Engineer: The target is an HTH hxlR-type domain-containing protein from Paracoccaceae.

Target sequence: MLYTYRNRNSDCPYEMALGLVSKRWKPRILAILSEQTLRYGDLKDALEGVSDKVLTGALDDLTRDGLISRTAFAVIPPRVEYALTPQGETLLEALEPLANWAKQENGR

Starting binder: SDMKIKPYGLDPNDTIALSPEFAKEQIEEVRKEAEEKGEDLSDEEIAEKVAERVFKYMAKVAGFDKLSEEDQEEVKEEFKKAILELLKELQ

Modelled complex:
Amino acid sequence: MLYTYRNRNSDCPYEMALGLVSKRWKPRILAILSEQTLRYGDLKDALEGVSDKVLTGALDDLTRDGLISRTAFAVIPPRVEYALTPQGETLLEALEPLANWAKQENGR
Amino acid sequence: SDMKIKPYGLDPNDTIALSPEFAKEQIEEVRKEAEEKGEDLSDEEIAEKVAERVFKYMAKVAGFDKLSEEDQEEVKEEFKKAILELLKELQ
């Protein structure tokens, strides 16, 4: 059976779901945005050590996958804000048992 | 509240938020330029000029320069539609 999500295909539902967040910064971006809508610079500050190239790529991927939304404001000066979509909220919720597993391994 | 525009060819989760205040400023600038040149512009001509101005202003931030020429024209048409609606409300 082939599982499809937007432009992605896999015969494994684990690969499909995990593939959406498999790159280093993607789960952290989702978690940060679950708390509030942020500008690009706020995200970069919250993600210590990320380069502009890597952050931009991750944001582009997450936007294309429908997990975050990107709003460009025609104001002076122009700004871009990112927010978690309902789909992104649902995926982050699905990741919570995995995060809790990791927390329990560290004596939470 | 802001006029939300989802230009054709952009990802459905990409939104342009055009503030009515910013759009009104651009409308006034186009009208002033036309008056100085002695030009009598229709609402459609004003909307097209404003759409071009907003498009250029936002091109880098919104990534318009990465779109095909066809998709860029669709974005301009969406801006033009939004500006025309605003012009009708200002009357």

Analyst: Every structure and outcome here is a model's prediction, not an experimental measurement.

Engineer: Would the binder bind better or worse after I16V and V61P?

Analyst: Neither; predicted binding is similar, so the starting design remains the template. Binder position 16 grazes target Ala72 either way. Proline at helical position 61 keeps valine's contact with target Pro78 but loses a backbone hydrogen bond to target Arg70, which seems dispensable.

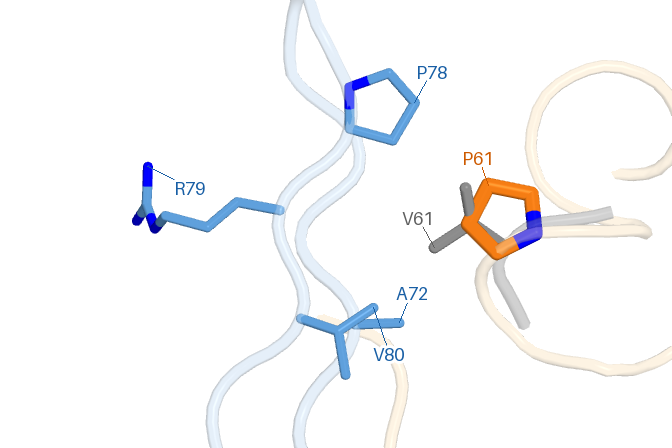
V61P near target Ala72, Pro78 and Val80, with the old side chain gray, the new one orange and target residues blue. Each close-up shows one of several predicted models, with close polar atoms joined by dashes; the description keeps to bonds found in a majority of the models.

Engineer: In which direction do K6P and I16V push binding?

Analyst: Sharply downward in the prediction, with no reliable placement of the binder. I16V is tolerated in the previous variant, so suspicion falls on K6P. Binder Lys6 has no lasting target contact, but proline may distort its loop.

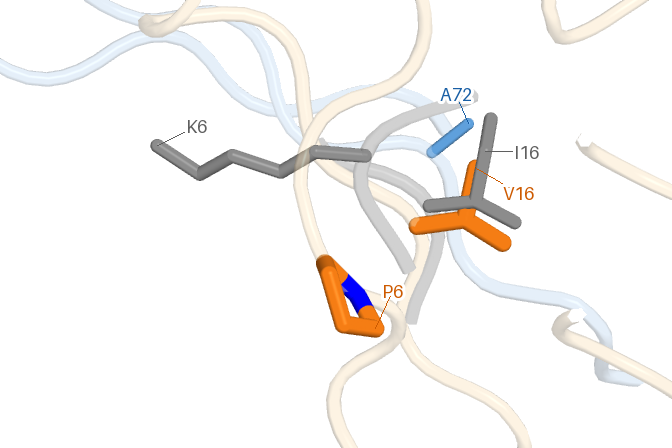
I16V and K6P, with target Ala72.

Engineer: True or false: with K4M and L10R, the binder no longer binds as well as the template.

Analyst: False; it is predicted to bind better and becomes the template. Both positions start without steady contacts. Now the binder's strand residue Met4 brushes target Thr71, and its loop residue Arg10 approaches the like-charged target Arg70. Binder Asp11 leaves target Thr63, while binder Thr15 gains a hydrogen bond to target Thr71, so the benefit may be indirect.

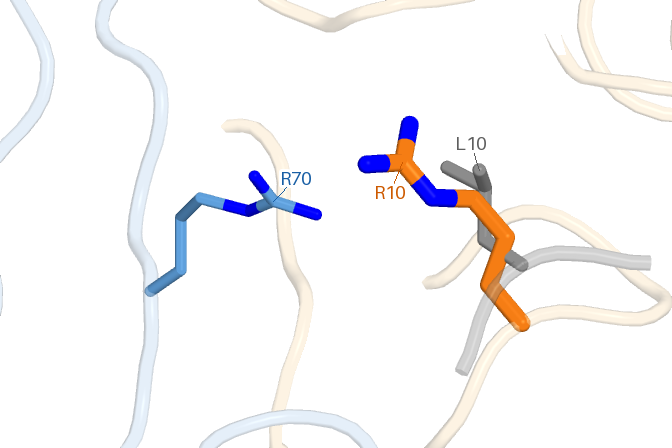
L10R, with target Arg70.

Engineer: Would binding be better or worse after A17T and F22R?

Analyst: Far worse, by prediction, and no dependable complex emerges. In the template, binder Ala17 pairs its backbone with target Ala72 and Ala74, and binder Phe22 rests against target Ala74 and Ile76. Threonine may crowd the strand pairing, and arginine probably suits that nonpolar patch poorly.

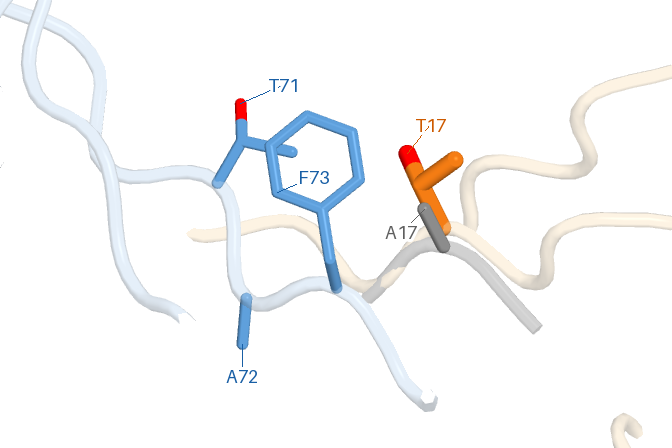
A17T, with target Thr71, Ala72 and Phe73.

Engineer: Which way do D11A and A17E push binding?

Analyst: Downward, as modelled. Binder position 11 trades a salt bridge with target Arg6 for contact with target Thr63. Binder Glu17 keeps the backbone pairing and lies against target Thr71 as well as Phe73. The lost bridge or the charge beside an aromatic ring could be responsible.

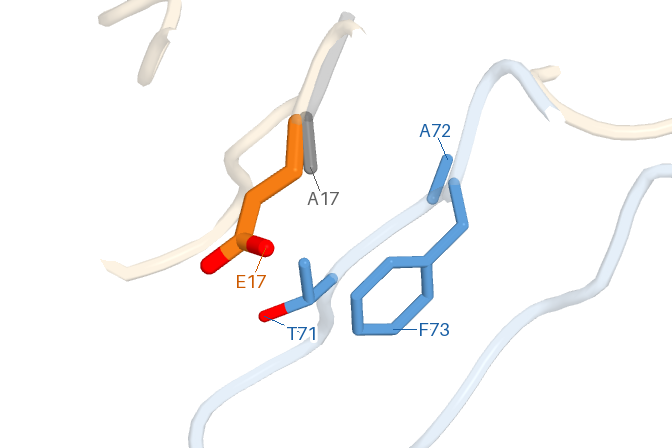
A17E, with target Thr71, Ala72 and Phe73.

Engineer: True or false: D11E and N13V weaken binding relative to the template.

Analyst: True; predicted binding is much weaker. Binder Glu11 preserves the bridge to target Arg6, which points toward the other change. Binder Val13 loses asparagine's contact with target Ser69 and its backbone bond to target Arg70, perhaps because valine resists the required loop shape. Binder Thr15 also loses its bond to target Thr71.

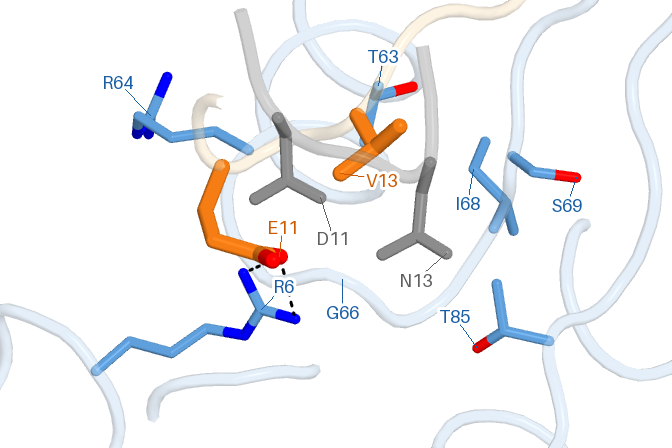
N13V and D11E, with target Arg6, Thr63, Ile68 and Ser69.

Engineer: Would the binder do better or worse with R10L and D14Q?

Analyst: Neither; binding is expected to be similar, and the template stays. Binder Leu10 removes a like charge near target Arg70, while Gln14 on the binder's strand touches that arginine without aspartate's salt bridge. The effects may cancel.

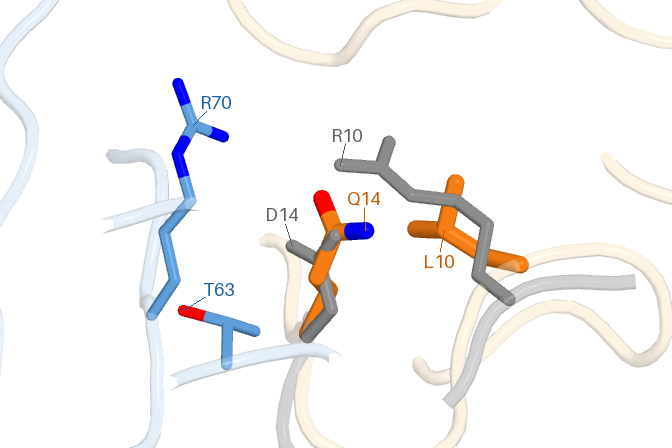
D14Q and R10L, with target Thr63 and Arg70.

Engineer: In which direction do D11P and G63R move binding?

Analyst: Upward in the prediction, making this the template. Where binder Gly63 has no steady contact, arginine reaches from the loop to form a salt bridge with target Asp60, despite nearing target Arg70. Binder Pro11 gives up the bridge to target Arg6, but binder Asn13 gains hydrogen bonds to the backbone of target Thr63 and Ile68. Charge pairing and a stiffer loop could both contribute.

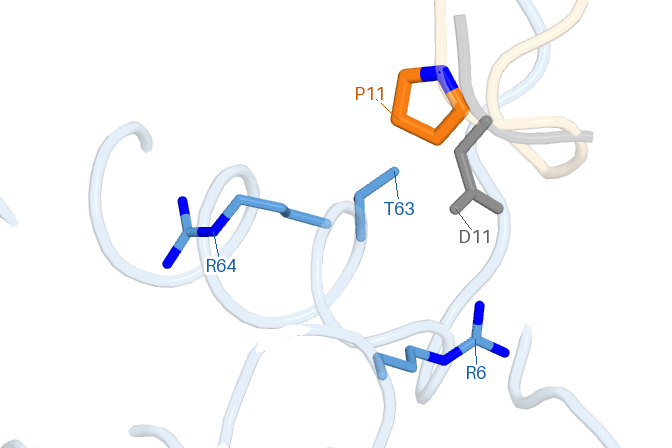
D11P, with target Arg6, Thr63 and Arg64.

Engineer: True or false: with P11G and Y57N, the binder falls behind the template.

Analyst: False; it is predicted to bind about as well, so the template stands. On the binder's helix, Asn57 matches tyrosine's hydrogen bond to the target Val75 backbone and its contact with target Pro78, suggesting the ring is optional. Binder Gly11 loses proline's faint contacts, and binder Asn13 its added bonds, without evident net cost.

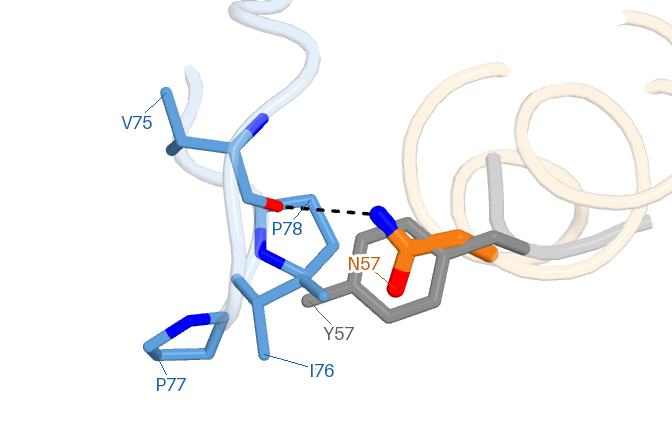
Y57N, with target Val75 through Pro78.

Engineer: Is binding better or worse after D2S and R63N?

Analyst: Worse, the model suggests. Binder position 2 loses only a glancing contact with target Phe73, whereas binder Asn63 loses the salt bridge to target Asp60, the likelier cause.

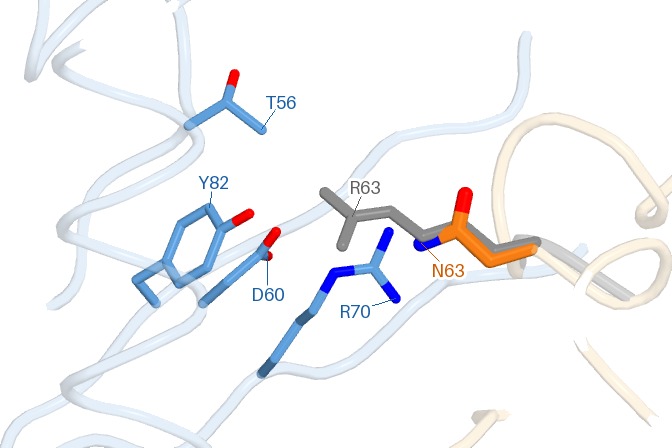
R63N, with target Asp60 and Arg70.

Engineer: Where do I16L and A17V push binding?

Analyst: Downward, by prediction. Binder position 16 still only skims target Ala72. Binder Val17 keeps the strand pairing and adds contact with target Thr71, and binder Ser19 gains a backbone bond to target Ala74. These contacts don't explain the decline, though every variant replacing binder Ala17 fares worse.

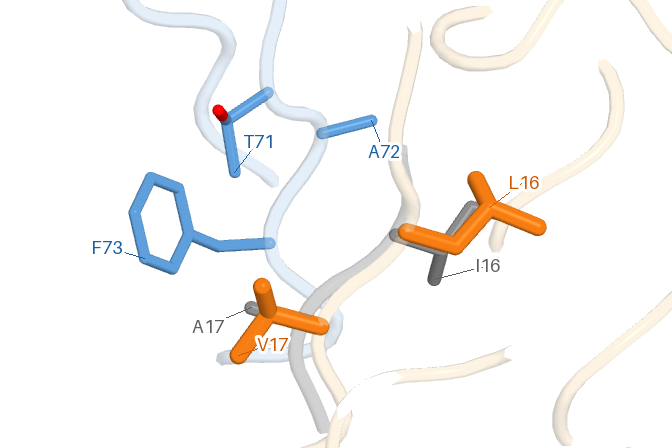
A17V and I16L, with target Thr71, Ala72 and Phe73.

Engineer: True or false: D2N and M58H leave the binder binding less well.

Analyst: True, by a large predicted margin. Binder position 2 brushes target Phe73 either way. Met58 on the binder's helix covers target Ala72, Phe73 and Ala74, while histidine shifts to target Ala74, Val75 and Pro78, taking over binder Tyr57's hydrogen bond to the Val75 backbone. Flexible, nonpolar methionine probably fits that strand better.

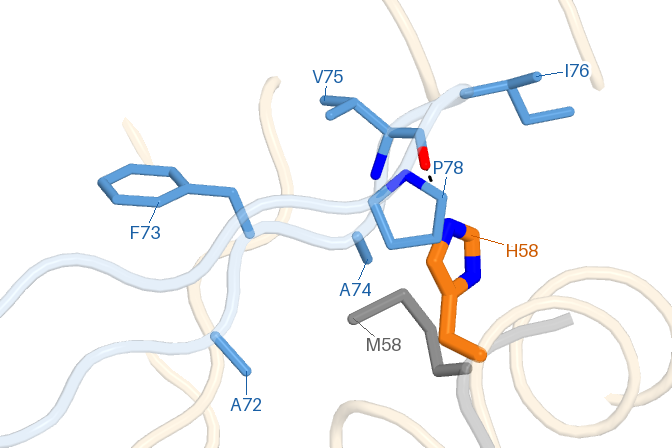
M58H, with target Ala72 through Ile76 and Pro78.

Engineer: Would it bind better or worse after L18K and F22P?

Analyst: Far worse, as modelled, with no trustworthy bound arrangement. Binder Leu18 only grazes target Ala74, but binder Phe22 covers target Ala74, Val75 and Ile76. Proline removes that ring and may disturb the first helix; the lysine could also contribute.

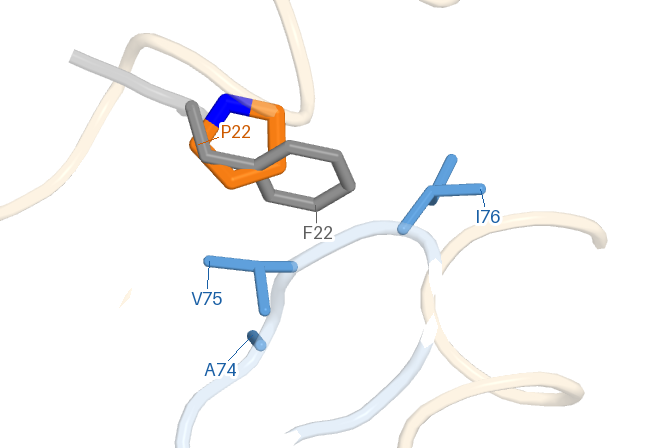
F22P, with target Ala74, Val75 and Ile76.

Engineer: In which direction do L18V and F22G push binding?

Analyst: Steeply downward in the prediction. Binder Val18 keeps a light touch on target Ala74, while Gly22 retains only a trace of contact with target Val75. All three variants lacking binder Phe22 fall far behind, suggesting this patch needs hydrophobic bulk.

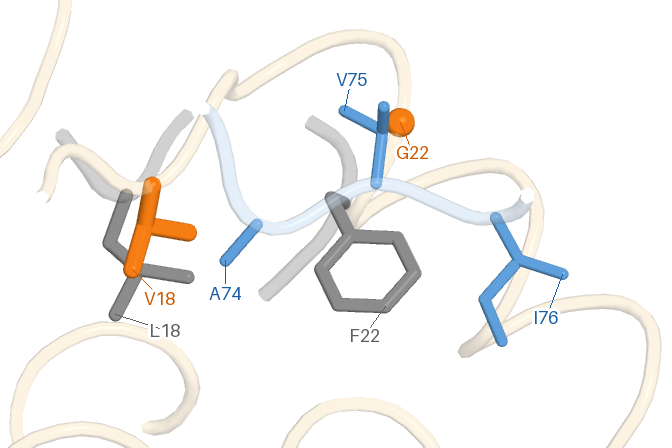
F22G and L18V, with target Ala74, Val75 and Ile76.

Engineer: True or false: with D43L and E89A, binding no longer matches the template's.

Analyst: False; computed binding is about equal, and the template is kept. These positions on the binder's second and third helices don't steadily engage the target before or after.

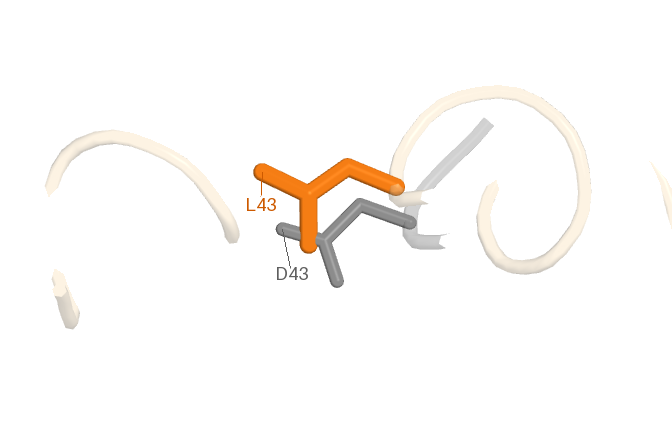
D43L, with no target residue close enough to draw.

Engineer: Would binding be better or worse with D14W and V54F?

Analyst: Much worse, by prediction. Binder Trp14 lies against target Arg70 but loses the salt bridge and the contact with target Thr63. Binder Phe54 newly reaches target Ala74 from the second helix. Since the variant with D14Q tolerates losing that bridge, crowding by either large ring is a plausible cause.

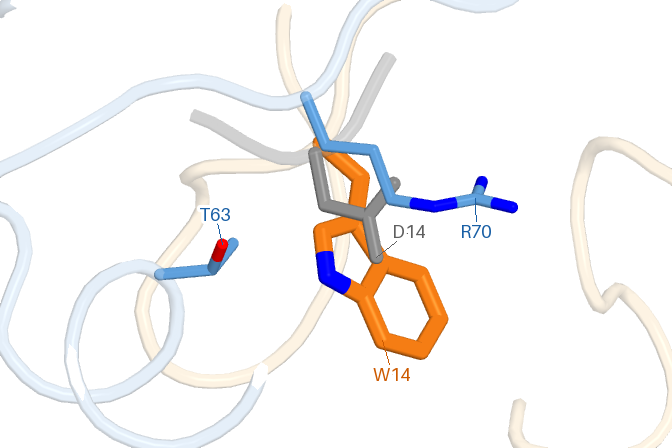
D14W, with target Thr63 and Arg70.

Engineer: Which way do T15V and K66E move binding?

Analyst: Upward, as predicted, so both enter the template. Binder Val15 keeps the backbone bonds to target Arg70 and Ala72, replacing threonine's hydrogen bond to target Thr71 with close packing; valine also suits strands. Binder loop position 66 has no steady contact either way, though its charge reversal may matter. Neither change can take sole credit.

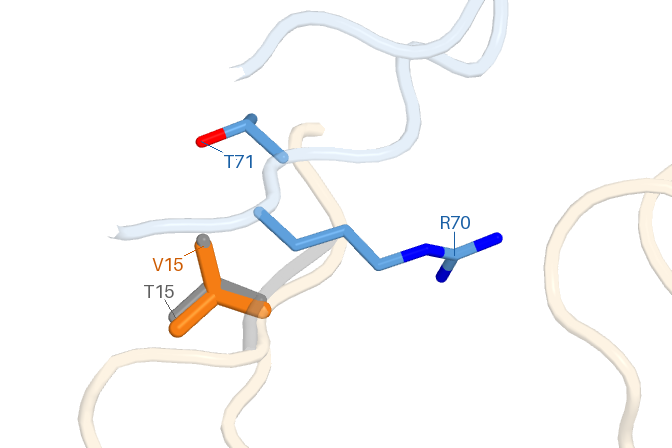
T15V, with target Arg70 and Thr71.

Engineer: Which design is best overall?

Analyst: The one carrying K4M, L10R, D11P, T15V, G63R and K66E, predicted to bind far better than the start: SDMMIKPYGRPPNDVIALSPEFAKEQIEEVRKEAEEKGEDLSDEEIAEKVAERVFKYMAKVARFDELSEEDQEEVKEEFKKAILELLKELQ

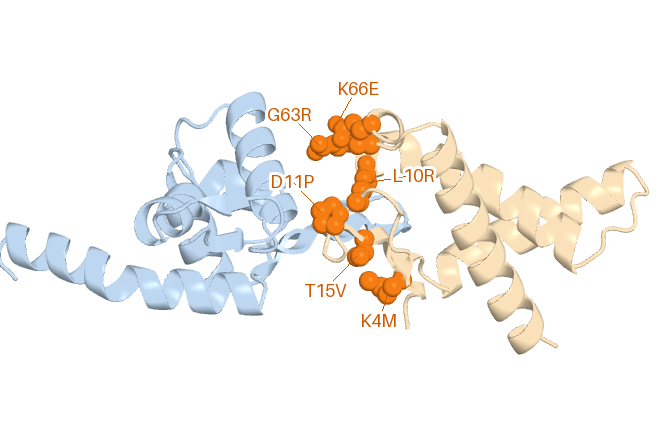
The final complex, with the target pale blue, the binder pale orange and side chains that differ from the start as orange spheres.

Engineer: What does this target want from a binder?

Analyst: The predictions favor a binder strand paired with target Arg70 through Ala74, using binder Asn13, a compact Val15 and a small Ala17, with aspartate or possibly glutamine at 14. They favor hydrophobic binder Phe22 and Met58 over target Ala72 through Ile76, and a positive binder Arg63 opposite target Asp60. Binder positions 57 and 61, beside target Pro78, appear more forgiving.

Because the changes come in pairs, single-residue lessons are inferences. Still, the predictions argue against enlarging binder Ala17, replacing its Asn13, Phe22 or Met58, putting proline at 6, or adding large rings at 14 and 54 together.